The target is a DUF3168 domain-containing protein from Pseudoalteromonas: MKNYMEANELLDRAKTFFSQYAPTERGFYVPHKLTKGQAKKIVVQPVELLPTKKLKHLDFIAVLIVNSTRDSVPEITPDEELIQLSESISQGVLNSKTTVNSAVSGAAINFEMTESVKFVPPESHDRCAKAIFTLKLTYS

The starting design is a 92-residue minibinder: GLQEIKDRKRVAELIAESFRIIAAAEAGKVTDDQVSELIRLLKELMAVAKKIPVLSTRTLNQIAEIKDKIVALSARGDAQDPEMARARGLIN

Structure prediction before any mutation:
């Protein structure tokens, strides 16, 4: 039986956590379109792994991508959707600290956002509006 | 039942012991053994807490505080370690 968690396993648990908000995949974000029929997606990607004497710190980001073009009259705009989801995600991360039985809380000592959420507008080479979450998992 | 009472008592014991070690570590120079013991206690605490259907807000907040303290004490222990301090100085 393993006595500690690998970083890959923790990123998989982070993927599971974010999947409650939108379809989520692991990888490295590149500017590209959502596939046909996808309204939104989250990409969870590693940034840095720092082992210390007793703990390991995995820095990662989650990139929430929302379709900025729509064929119908939407109930909310893409920027409204980004804000709503970002508030829900931020609250979910805070709540994980006091949730005994979450995908992350049983495997990690700490799961937190380390910076404010950054909103990135669509560009000529990347037509999706995005929200970037900067996060840290601490485990032993 | 009786098992739930035992589990709630164990949670209270683990929380109390965790805060005793935290207080000792905060009062002096944090040791590797103190951080290791806090991590061990937290693992047992989470395992027992999962068996209890409803935990009070106070208990959940105490668990969250213990987690925060472990992270802070581990970081302080690393900063106190001359080998870790020298490695960081070499990056300058």
């Amino acid at each position: 039986m393993k006595n500690y968690m690998e970083a890959n396993e923790l990123l998989d648990r982070a993927k599971t956590f974010f999947s409650q908000y939108a379809p989520t995949e692991r990888g490295f974000y590149v500017p590209h379109k959502l596939t046909k029929g996808q309204a939104k997606k989250i990409v969870v990607q590693p940034v840095e792994l720092l082992p210390t004497k007793k703990l390991k710190h995995l820095d990662f980001i989650a990139v929430l991508i929302v379709n900025s073009t729509r064929d119908s009259v939407p109930e909310i705009t893409p920027d409204e959707e980004l804000i709503q989801l970002s508030e829900s995600i931020s609250q979910g991360v805070l709540n994980s600290k006091t949730t005994v039985n979450s995908a992350v809380s049983g495997a990690a000592i700490n799961f937190e956002m380390t910076e404010s959420v950054k909103f990135v507008p669509p560009e000529s080479h990347d037509r999706c509006a995005k929200a970037i979450f900067t996060l840290k998992l601490t485990y032993s | 039942g009786l098992q739930e009472i035992k589990d709630r008592k164990r949670v209270a014991e683990l929380i109390a012991e965790s805060f005793r070690i935290i207080a000792a570590a905060e009062a002096g120079k944090v040791t590797d053994d103190q951080v290791s013991e806090l991590i061990r206690l937290l693992k047992e605490l989470m395992a027992v807490a999962k068996k209890i259907p409803v935990l009070s807000t106070r208990t959940l907040n105490q668990i969250a505080e213990i987690k925060d303290k472990i992270v802070a004490l581990s970081a302080r222990g690393d900063a106190q370690d001359p080998e870790m301090a020298r490695a960081r100085g070499l990056i300058n």

The binder's second and third helices lie across a site with lysines on either side: target K53 and K54 in a loop, and K97 in a helix. Target L55, V100 and I109 offer nonpolar surface. All structures here are computed models, and the binding outcomes are predictions drawn from them, not measurements.

## Trial 1

Does D32E + I39V + A49L + A64P improve predicted binding? Binder D32 touches target K53 and K54, I39 meets L55 and S140, A49 meets V100, and A64 meets K97. No, it makes binding far worse. The shorter V39 shifts to target I109, and proline may distort the third helix.

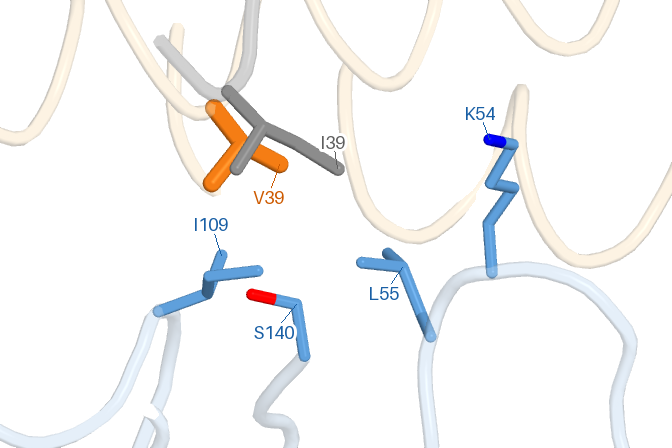
I39V near target L55, I109 and S140, with the old side chain gray, the new one orange and target residues blue. Each close-up shows one of several predicted models, with close polar atoms joined by dashes; the text follows the consensus of the predictions, so the two can differ.

## Trial 2

Is modeled binding enhanced by D32E + K50I + K67F + D78W? The old residues touch target K53 and K54, V100, I109 and T52, respectively. No, it is greatly diminished. The model finds no reliable placement for the binder, leaving the cause unclear.

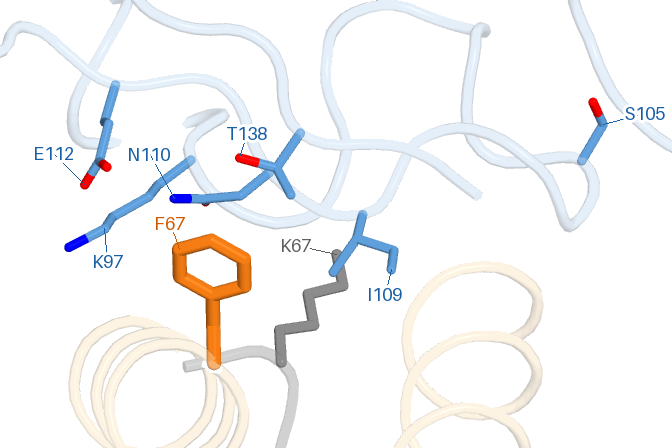
K67F beside target K97, I109 and N110.

## Trial 3

Would D32E + A49M + D68N + D81H bind any differently from the running best? The three aspartates form salt bridges with target K53 or K97, while A49 meets V100. Yes, far more weakly, the model predicts. The pose is uncertain, but losing two acids that face lysines is a plausible cost.

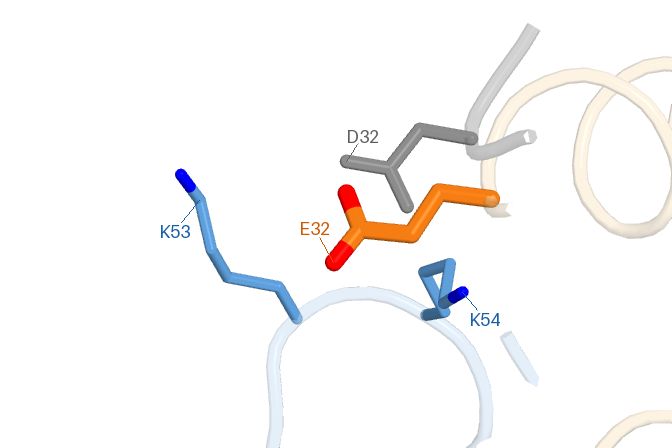
D32E beside target K53 and K54.

## Trial 4

Does L42A + V71R + G77F + D78L weaken predicted binding? Binder L42 rests on target I109, V71 on T138 and D78 on T52, while G77 grazes K53. Yes, severely. No dependable pose emerges, though trimming a leucine and adding positive charge could both suit this site poorly.

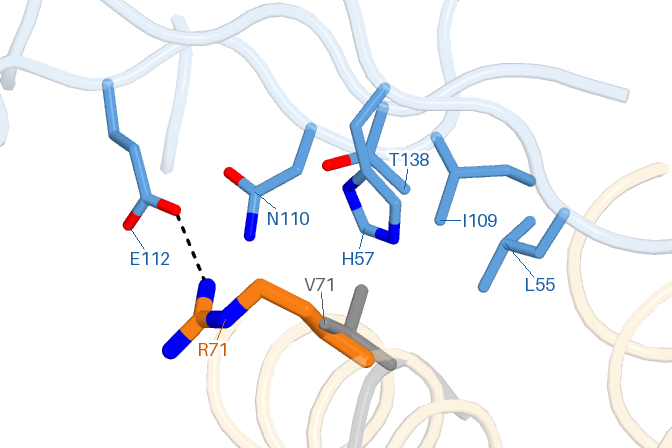
V71R near target L55, E112 and T138.

## Trial 5

Does G1S + L42F improve predicted binding? Binder G1 has no lasting contact, and L42 lies against target I109. Yes, and this becomes the running best. F42 stays on target I109, while binder M46 gains target S105 and G106. The ring may fill the space better, though neither swap is tested alone.

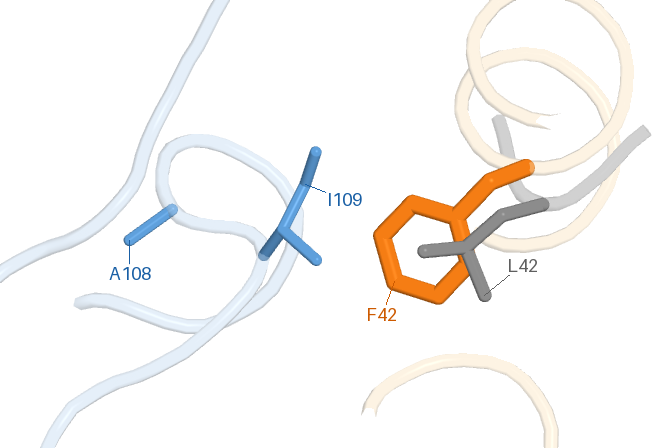
L42F beside target A108 and I109.

## Trial 6

Is modeled binding enhanced by K67S + G77L? Binder K67 currently hydrogen-bonds to the backbone of target K97, and G77 hardly reaches K53. Yes, it is enhanced, and both swaps carry forward. S67 hydrogen-bonds to target N110 and the I109 backbone, while L77 rests against K53 and K54. A closer polar fit, added packing or leucine's greater helix preference could each help.

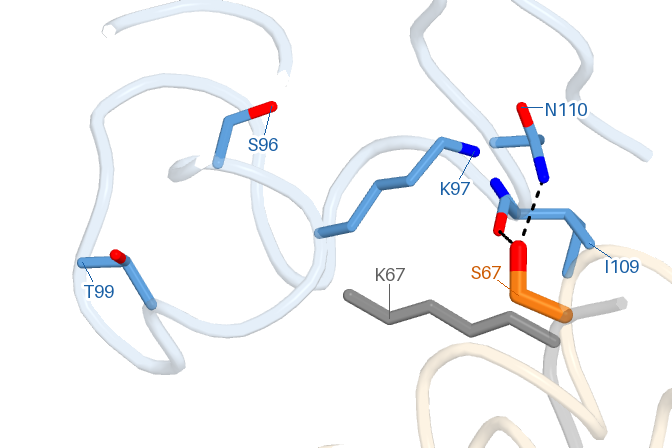
K67S near target K97, I109 and N110.

## Trial 7

Would K6R + L60K change predicted binding? Binder K6 has no regular partner, and L60 leans on target T98. No, essentially not, so the running best stands. K60 only brushes target T98, suggesting that leucine's packing there contributes little.

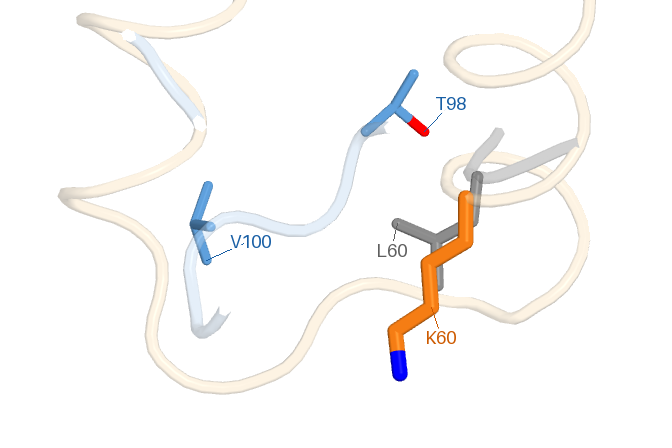
L60K near target T98 and V100.

## Trial 8

Does V35K + A64S weaken modeled binding? Binder V35 sits against target K54, and A64 against K97. Yes, by a wide margin. There is no trustworthy pose to inspect, but a new lysine might repel target K54.

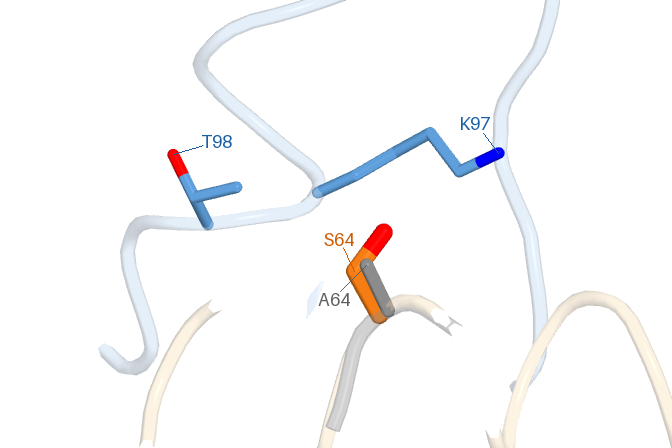
A64S beside target K97 and T98.

## Trial 9

Does S74T + L77Q improve predicted binding? Binder S74 touches target L55, and L77 covers K53 and K54. No, it makes binding worse. T74 keeps its contact, but Q77 scarcely meets target K54. Polar glutamine may cover the lysines' hydrocarbon stems less well than leucine.

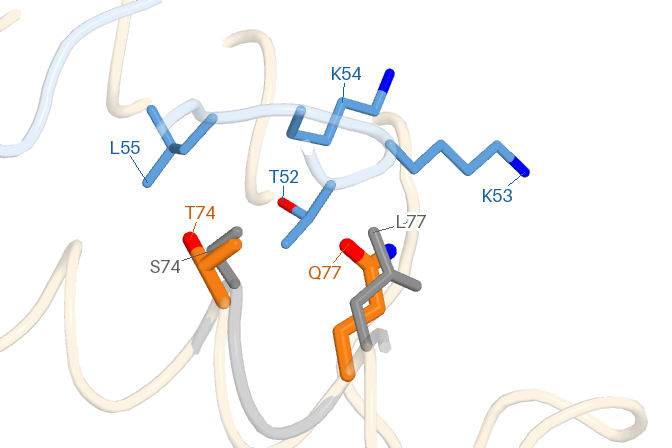
S74T and L77Q near target K53, K54 and L55.

## Trial 10

Is modeled binding enhanced by S36D + M46G + L60K + P82L? Binder S36 hydrogen-bonds to target K54, M46 meets V100, L60 meets T98, and P82 has no stable contact. Yes, and all four join the running best.

D36 forms a salt bridge with target K54, G46 nearly leaves V100, and K60 stays on T98. The new charge pair is a plausible reason, since L60K came in a neutral trial earlier. Removing a proline could also steady the helix, although L82 gains no contact.

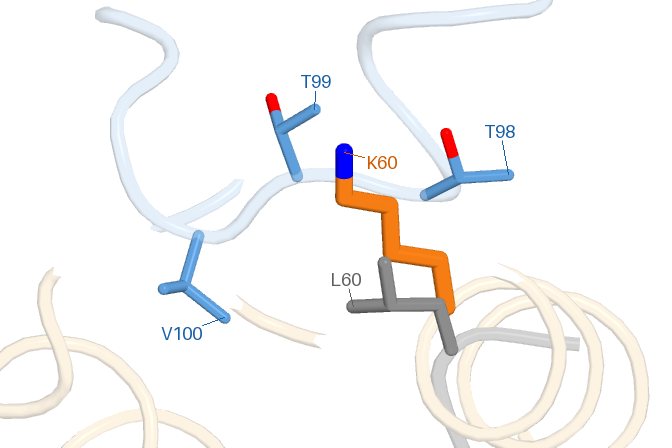
L60K beside target T98, T99 and V100.

## Trial 11

Would A49M + S67N bind any differently? Binder A49 now skims target V100, while S67 bonds to N110 and the I109 backbone. Yes, it is predicted to bind more weakly. M49 reaches target V100, but N67 loses the N110 hydrogen bond while keeping the backbone one. Asparagine may be too large for serine's arrangement.

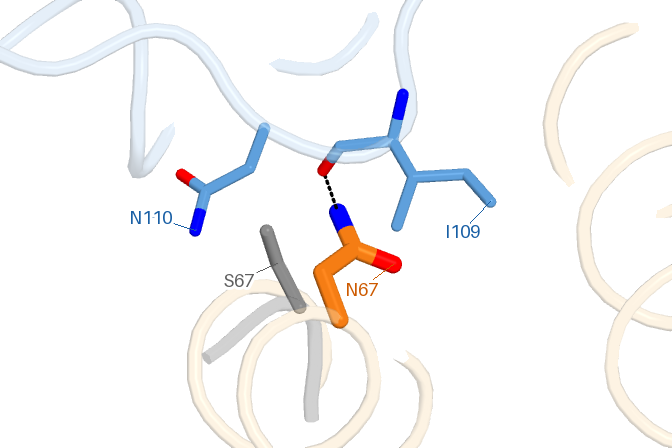
S67N beside target I109 and N110.

## Trial 12

Does G46I + K60G weaken binding? Binder G46 grazes target V100, and K60 rests on T98. No, predicted binding looks unaffected, and neither swap is kept. Both new residues make only glancing contacts, so this edge of the interface probably contributes little.

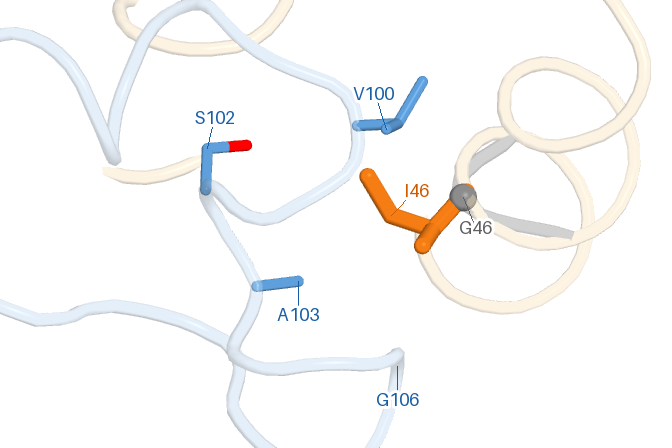
G46I near target V100 and G106.

## Trial 13

Does D36E + K43I + D68Q + S74A improve predicted binding? Binder D36 pairs with target K54, K43 bonds to S140, D68 engages K97 and N110, and S74 touches L55. No, it makes binding worse. E36 and A74 keep their partners, but I43 loses contact and Q68 only brushes target K97. Those lost polar interactions may explain the drop.

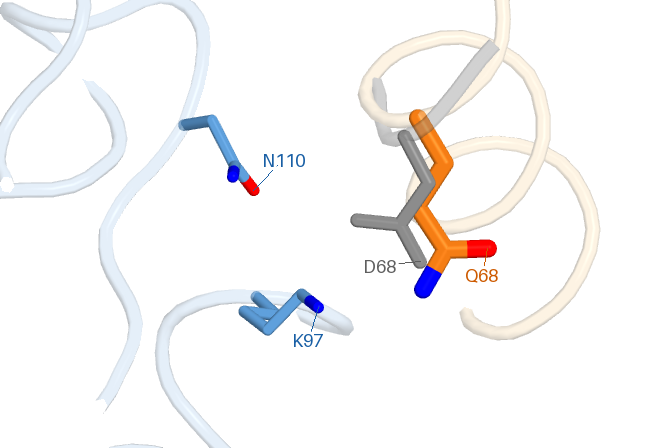
D68Q beside target K97 and N110.

## Trial 14

Is modeled binding enhanced by I39F + F42Y + A64N + I70D? Binder I39 meets target L55, A64 meets K97, and F42 and I70 share I109. No, it is sharply diminished. F39 touches more of the target and Y42 and N64 keep their partners, but D70 nearly leaves target I109, and binder K43 loses its bond to target S140. Placing a charge against nonpolar surface may outweigh the extra packing.

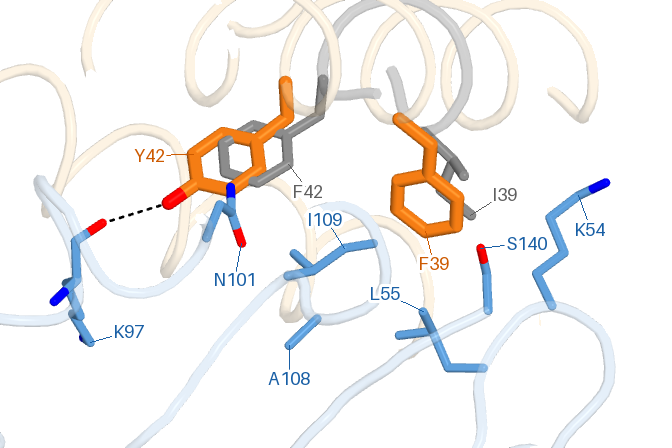
I39F and F42Y near target L55, I109 and S140.

## Trial 15

Would F42A + L55K + N61A + D81R bind any differently? Binder F42 covers target I109 and D81 pairs with K53, while the binder's own L55 and N61 lack regular contacts. Yes, weaker binding is expected. A42 hardly reaches target I109, and R81 brings positive charge beside K53 and K54. Lost packing and repulsion are both likely costs.

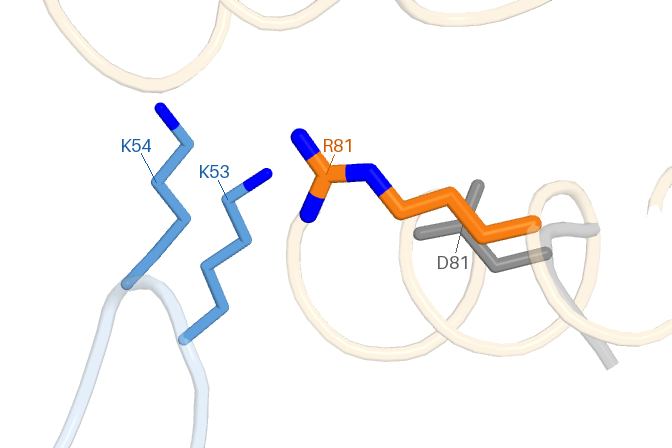
D81R beside target K53 and K54.

## Trial 16

Does L55N + S74H weaken predicted binding? Binder L55 has no lasting partner, while S74 sits on target L55. Yes, it does. Binder N55 grazes target V100, and H74 adds hydrogen bonds to target T52 and the K54 backbone. These contacts do not explain the decline.

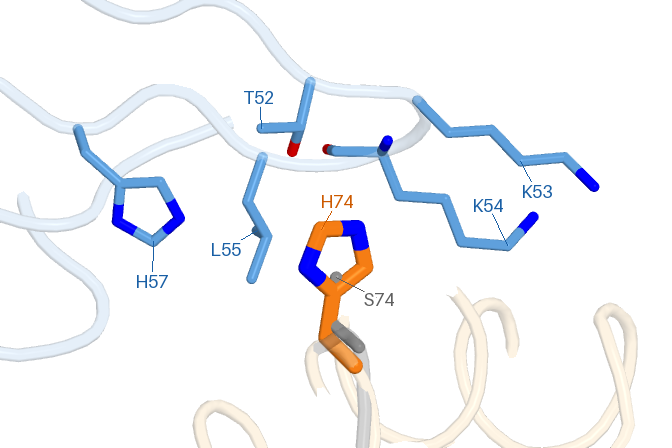
S74H near target T52, K54 and L55.

## Trial 17

Does S67R + L77G improve predicted binding? Binder S67 bonds to target N110 and the I109 backbone, and L77 lies on K54. No, it makes binding far worse. R67 still bonds to target N110, but loses the I109 backbone bond and sits near positively charged K97. G77 gives up leucine's packing, so both swaps may hurt.

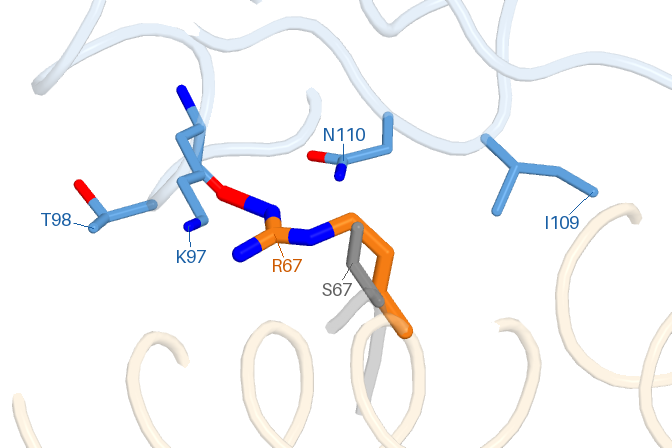
S67R near target K97, I109 and N110.

## What this target wants

The overall best comes from trial 10 and is predicted to bind far better than the start. It carries G1S + S36D + L42F + M46G + L60K + K67S + G77L + P82L.

Its sequence is: SLQEIKDRKRVAELIAESFRIIAAAEAGKVTDDQVDELIRLFKELGAVAKKIPVLSTRTKNQIAEISDKIVALSARLDAQDLEMARARGLIN

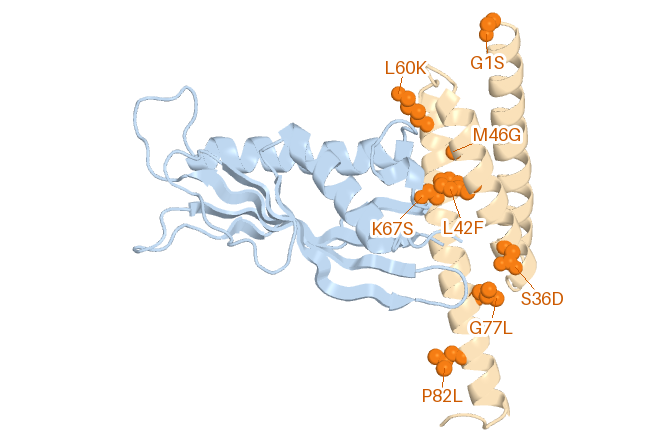
The final complex, with the target pale blue, the binder pale orange and side chains that differ from the start as orange spheres.

Because swaps come in groups, preferences at single positions are inferences. The predictions favor acids facing the target's lysines: binder D32, D36 and D81 around target K53 and K54, and binder D68 at target K97.

They also favor nonpolar packing, with binder F42 and I70 on target I109, I39 on target L55, V35 and L77 on target K54, and V71 on target N110 and T138. Small side chains appear to suit binder A64, S67 and S74. S67 supplies hydrogen bonds to the target strand at I109 and N110, and binder K43 adds one to target S140. Binder positions 46 and 60 seem tolerant.

The predictions argue against positive charge at binder 35, 67 or 81, an acid at 70, proline at 64, and stripping the side chain from 42 or 77. Larger residues at 39 and 74 add contacts in designs predicted to bind worse, so matching the site's charge and shape seems to matter more than touching more of it.